# A nanobody against a bacterial methyltransferase-related protein

The target is a bacterial protein related to methylated-DNA--protein-cysteine methyltransferase, or possibly one domain of it. Its binding site combines helices, which offer hydrophobic side chains and an arginine, with loops rich in aspartate.

Target sequence: MANVDRPFEAVWKIVKKIPRGRVATYGQISQLIGRRLTPVGVGWAIRAAGDDRIPWQRVVNASGGISTDDQHPGLQRAMLEAEGVRFERDGRIDLARYGWKPRLR

Starting nanobody: EVQLVESGGGVVQPGRSLRLSCAASGFLFGGAAQHWVRQAPGKGLEWIGNINRDGDTTYNPSLKSLVTISRDDSTNTLYLQMNSLRAEDTAIYYCAKARGFGPDEETGGINIYWGKGTLVTVSS

All structures and binding changes here are computed, and only experiments could confirm them. Residues are numbered sequentially along each chain, not by an antibody scheme.

At the start, the nanobody's first two binding loops, CDR1 and CDR2, meet target Asp51 and Asp52. The third, CDR3, reaches target Arg47, Trp56 and Leu75, while framework residues lie against the helix bearing Leu75 and Met79. Each mutant is made from and compared with the working design, the best so far.

1. With A33R, A98H, G108S and I112F, predicted affinity is lower. Beforehand, binder Ala33 makes a backbone hydrogen bond to target Asp51, while Ala98 and Ile112 rest on target Trp56 and Leu75. Every swap adds bulk, so crowding is plausible, but the mutant cannot be placed reliably enough to tell.

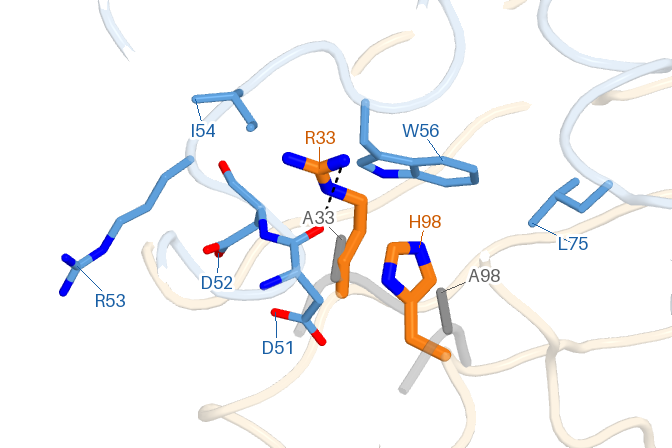
A33R and A98H near target Asp51, Asp52 and Trp56, with old side chains gray, new ones orange and target residues blue. These views use one predicted model apiece and draw its polar contacts as dashes; the description keeps to bonds found in a majority of the models.

2. A98L alone sends computed binding up. This CDR3 position contacts target Trp56 before and after, and leucine may cover the indole ring better. The nanobody also shifts, moving its Arg99 away from the similarly charged target Arg47, which may help. Leu98 enters the working design.

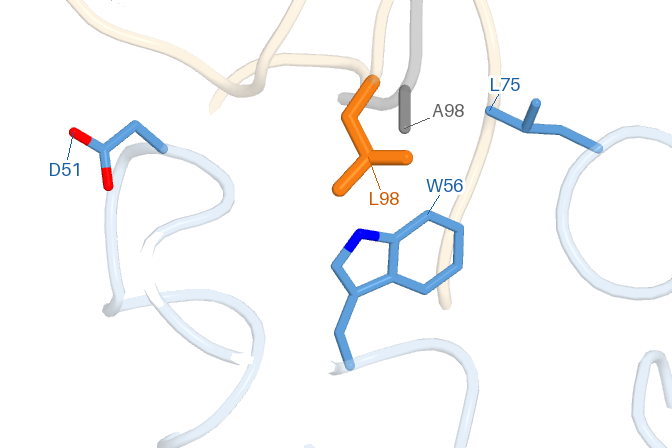
A98L beside target Asp51, Trp56 and Leu75.

3. The mutant carrying R53Y, G108A, I110M and N111I is far inferior by the score. In the working design, binder Arg53 in CDR2 forms a salt bridge with target Asp51, Gly108 makes a backbone hydrogen bond to target Arg47, and Ile110 leans on target Trp56. Losing the charge pair could be costly, though no dependable model of the complex emerges.

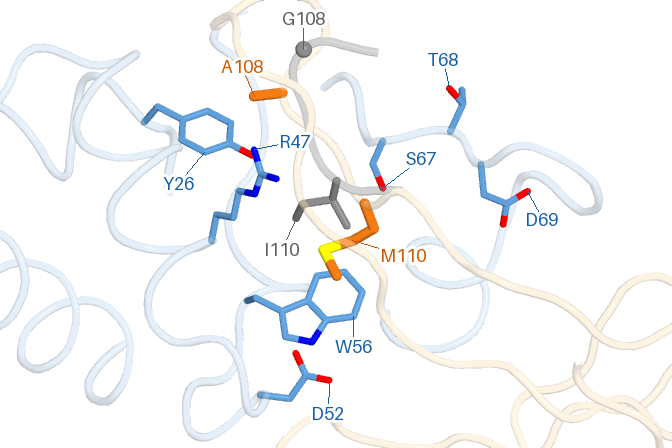
I110M and G108A with target Arg47, Trp56 and Asp69.

4. Computed binding goes down sharply with R53N and I112R. The first swap again removes the charge that pairs with target Asp51, and the second puts a charge where CDR3 meets hydrophobic target Leu75. Either could hurt, but the mutant's placement is too uncertain to separate them.

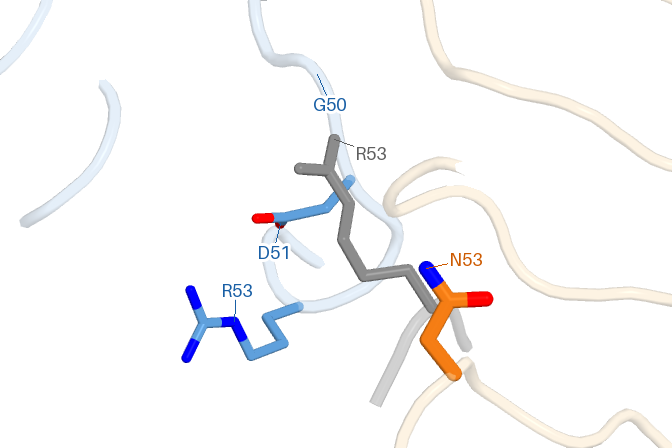
Binder swap R53N near the target's Gly50, Asp51 and Arg53.

5. F101E and T107V, both in CDR3, give lower predicted affinity. Binder Phe101 lies along the target from Arg47 to Gly50, a stretch that glutamate only grazes. Val107 gains a backbone hydrogen bond to target Arg47, apparently too little to repay the lost aromatic contact.

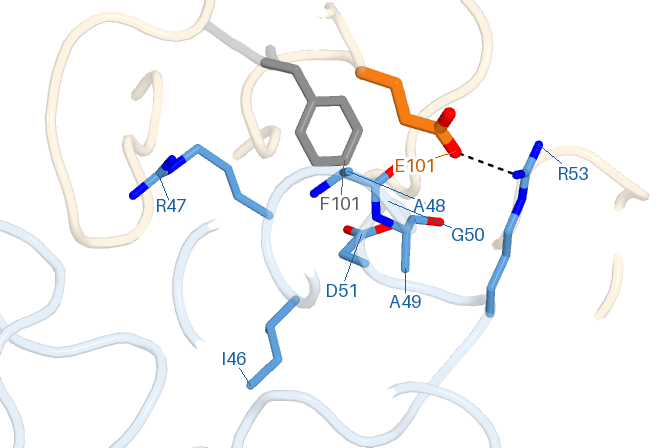
F101E alongside target Arg47, Ala48, Ala49 and Gly50.

6. N111K and I112V, also in CDR3, give higher predicted affinity. Binder Asn111 has no stable partner, whereas lysine forms a salt bridge with target Asp70. Val112 keeps the contact with target Leu75 and adds Asp69. A positive charge should suit this acidic loop, although neither swap is tested alone. Both are carried forward.

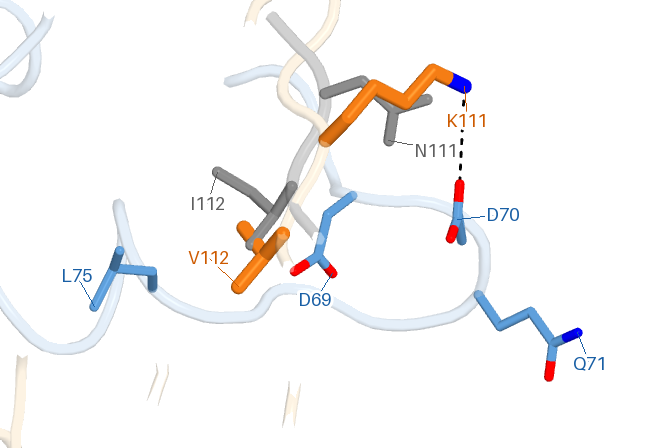
I112V and N111K near target Asp69, Asp70 and Leu75.

7. After G31N and H35M in CDR1, computed binding goes down a long way. Binder Gly31 has no consistent contact, but His35 sits against target Leu75 and Met79. That makes the loss of the histidine ring the likelier cause, though there is no trustworthy mutant structure to check.

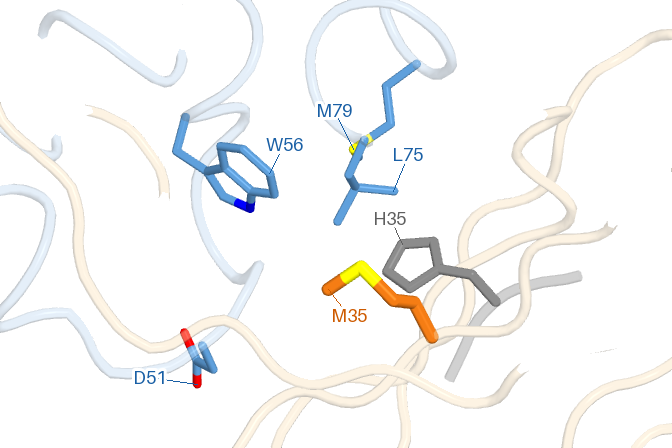
H35M among target Asp51, Trp56, Leu75 and Met79.

8. Combining D54L, L98F, E105D and G108T is inferior by the score. The binder loses the salt bridge from Asp54 to target Arg53, and the contact from Glu105 to target Val40. Phe98 touches target Trp56 as well as Asp51, while Thr108 only skims target Ser67. The losses may outweigh anything the larger ring supplies.

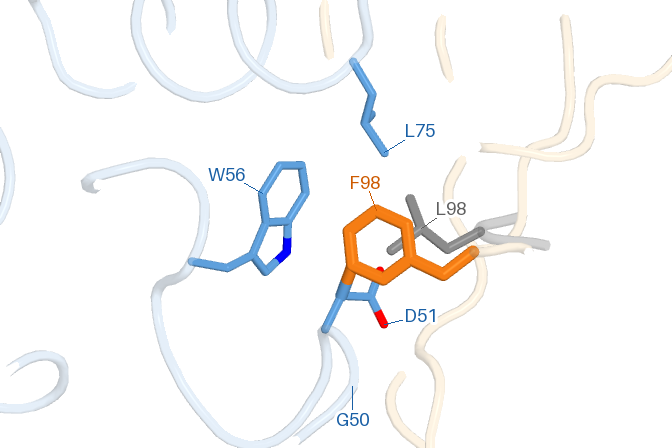
L98F with target Asp51, Trp56 and Leu75.

9. Predicted affinity is lower for A32K with L98Y. Binder Lys32, like the alanine before it, hardly reaches target Asp51 and Asp52, so its charge finds no firm partner. Leu98 rests against target Asp51, but tyrosine holds no steady contact, suggesting that its long, polar-tipped ring fits poorly.

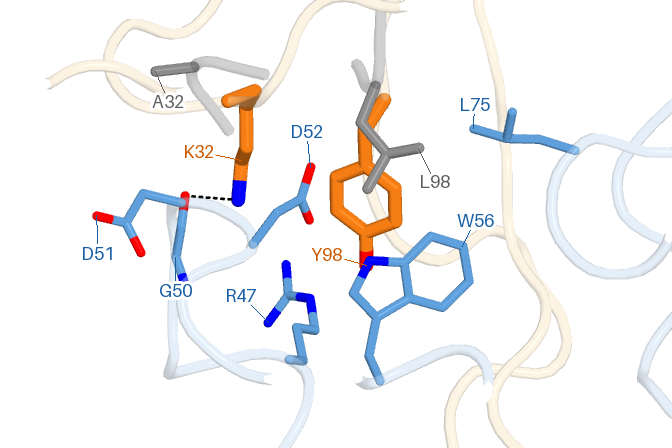
L98Y and A32K near target Asp51, Asp52 and Trp56.

10. With F101Y, G102N, G108P and G109H, computed binding goes up. In CDR3, the ring at 101 moves from target Arg47 to Trp44, and Pro108 settles on target Gly43 and Trp44. Position 102 gives up its backbone hydrogen bond to target Arg47, but binder His109 and Thr107 each gain one. Binder Glu105 now forms a salt bridge with that arginine and Ile110 lies against it, although Asp54 loses its bridge to target Arg53. Replacing flexible glycines may steady the loop around Arg47. All four swaps join the working design, sharing the credit.

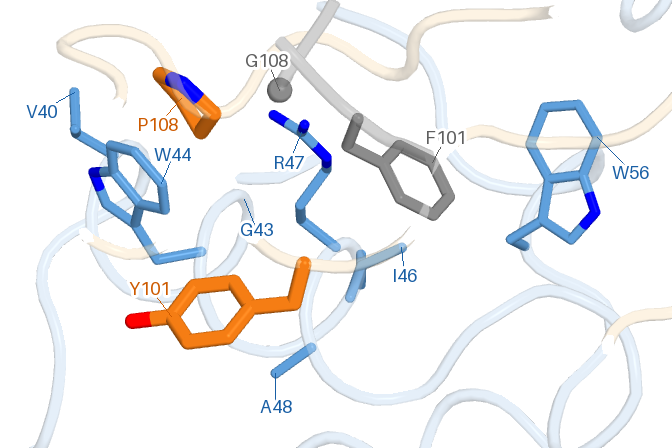
G108P and F101Y beside target Gly43, Trp44 and Arg47.

11. D54Y with T107S leaves predicted affinity about the same. Binder position 54 has no lasting target contact with either side chain. Ser107 loses the backbone hydrogen bond to target Arg47, while framework Leu45 picks up target Pro73. These changes appear either minor or mutually offsetting.

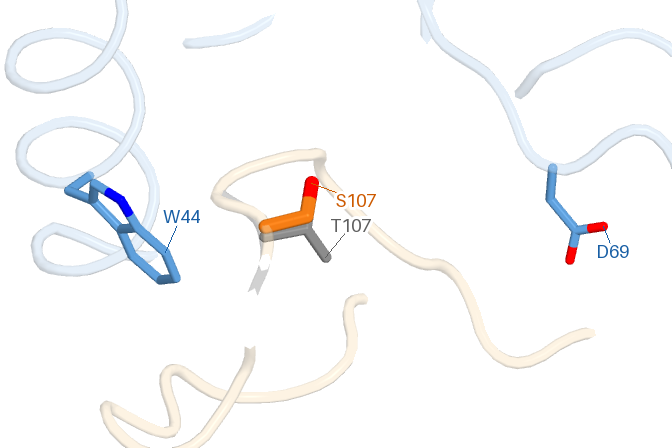
T107S near target Trp44 and Asp69.

12. On its own, T107S is roughly level by the score. The bond to target Arg47 disappears again, and binder Arg53 gains a backbone hydrogen bond to target Asp52. Threonine's methyl group seems dispensable, and comparison with the previous mutant suggests that D54Y matters little. The working design keeps Thr107.

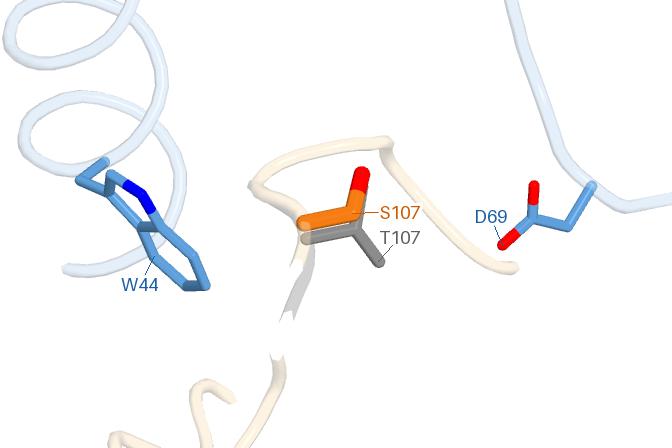
T107S with target Trp44 and Asp69 alongside.

13. G31I, A33S, L98I and P108R bring computed binding down. Binder Ser33 hydrogen-bonds to target Asp52, but both it and His35 lack the earlier bonds to target Asp51. Binder Arg53 also loses its salt bridge to target Asp52. Ile98 still meets target Trp56, whereas Arg108 abandons proline's seat on target Gly43 and Trp44. With several regions disturbed, no single swap can be blamed.

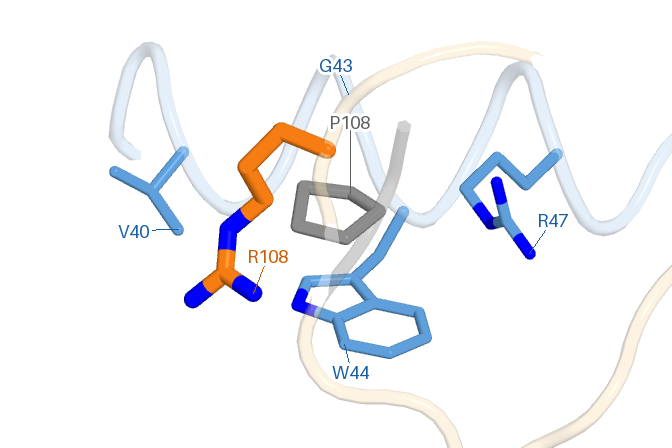
P108R near target Gly43, Trp44 and Arg47.

14. Computed binding is essentially unchanged by E105D. The shorter acid keeps the salt bridge with target Arg47, suggesting that charge matters more than length here. Binder Thr107 loses its bond to that arginine, and Ile110 and Lys111 lose contacts with target Asp69. The contacts do not explain why this costs so little. Glu105 stays.

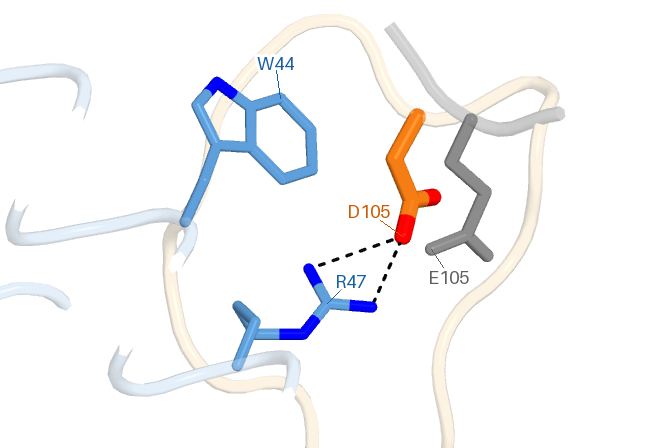
E105D beside target Trp44 and Arg47.

15. The set N52T, T107L, H109S and K111A is inferior by the score. Binder Thr52 still touches target Asp52, and Leu107 retains the backbone bond to target Arg47. However, Ser109 loses its hydrogen bond to that arginine, and Glu105 its salt bridge. Ala111 no longer reaches target Asp69, and Ile110 loses its backbone bond there. A generally loosened CDR3 is a reasonable reading.

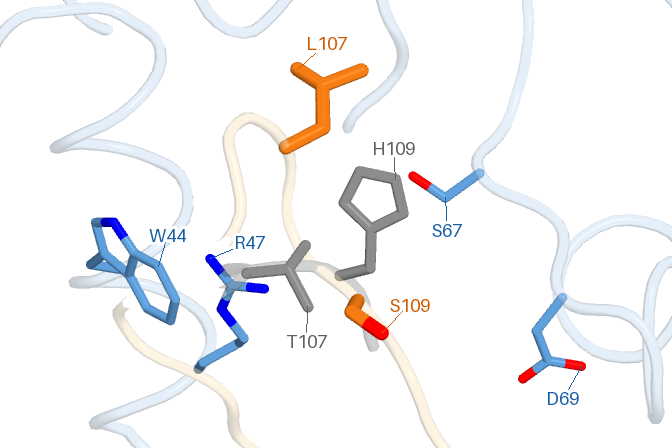
H109S and T107L among target Trp44, Arg47, Ser67 and Asp69.

16. With G31E, predicted affinity holds about steady. Binder Gly31 only brushes target Asp52, and glutamate makes no regular contact, so it probably avoids the nearby negative charge. Binder Arg53 gains a backbone hydrogen bond to that aspartate without evident benefit. The swap is not kept.

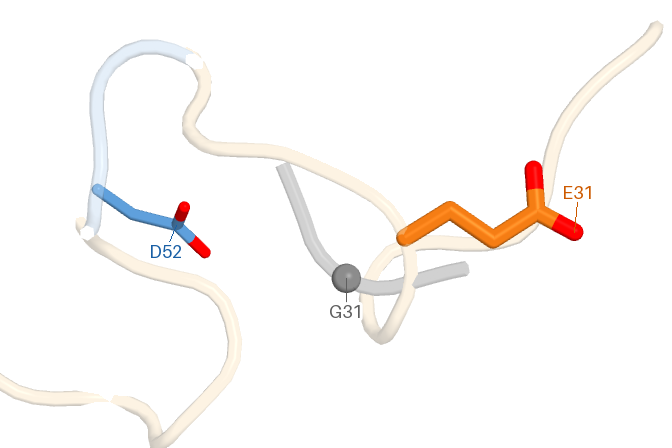
G31E near target Asp52.

The best design overall is mutant 10, which carries A98L, F101Y, G102N, G108P, G109H, N111K and I112V. Its predicted affinity is far higher than the starting nanobody's, and its interface is modelled with confidence.

Final nanobody: EVQLVESGGGVVQPGRSLRLSCAASGFLFGGAAQHWVRQAPGKGLEWIGNINRDGDTTYNPSLKSLVTISRDDSTNTLYLQMNSLRAEDTAIYYCAKLRGYNPDEETPHIKVYWGKGTLVTVSS

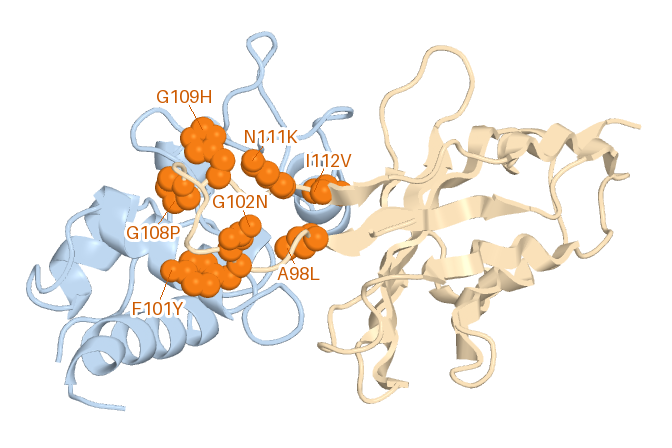
The final complex, with the target pale blue, the binder pale orange and side chains that differ from the start as orange spheres.

The predictions favor a CDR3 that surrounds target Arg47 with backbone hydrogen bonds and an acid, glutamate or aspartate, at binder position 105. They favor leucine over alanine at 98, against target Trp56, the only gain traced to a single swap. Binder Tyr101, Asn102, Pro108 and His109 are supported as a group near target Trp44 and Arg47. Likewise, positive Lys111 and compact, hydrophobic Val112 are supported as a pair at target Asp69, Asp70 and Leu75.

Elsewhere, the modelled interface keeps the binder's small Ala33, hydrogen-bonding His35 and positive Arg53 at target Asp51 and Asp52, with framework Trp47 and Trp114 covering the hydrophobic helix face. Binder positions 31, 54 and 107 tolerate some change in the final design. The swaps to avoid, each seen only in combination, are those that remove Arg53 or His35, enlarge Ala33, or introduce an aromatic ring at 98, an acid at 101, or arginine at 108 or 112.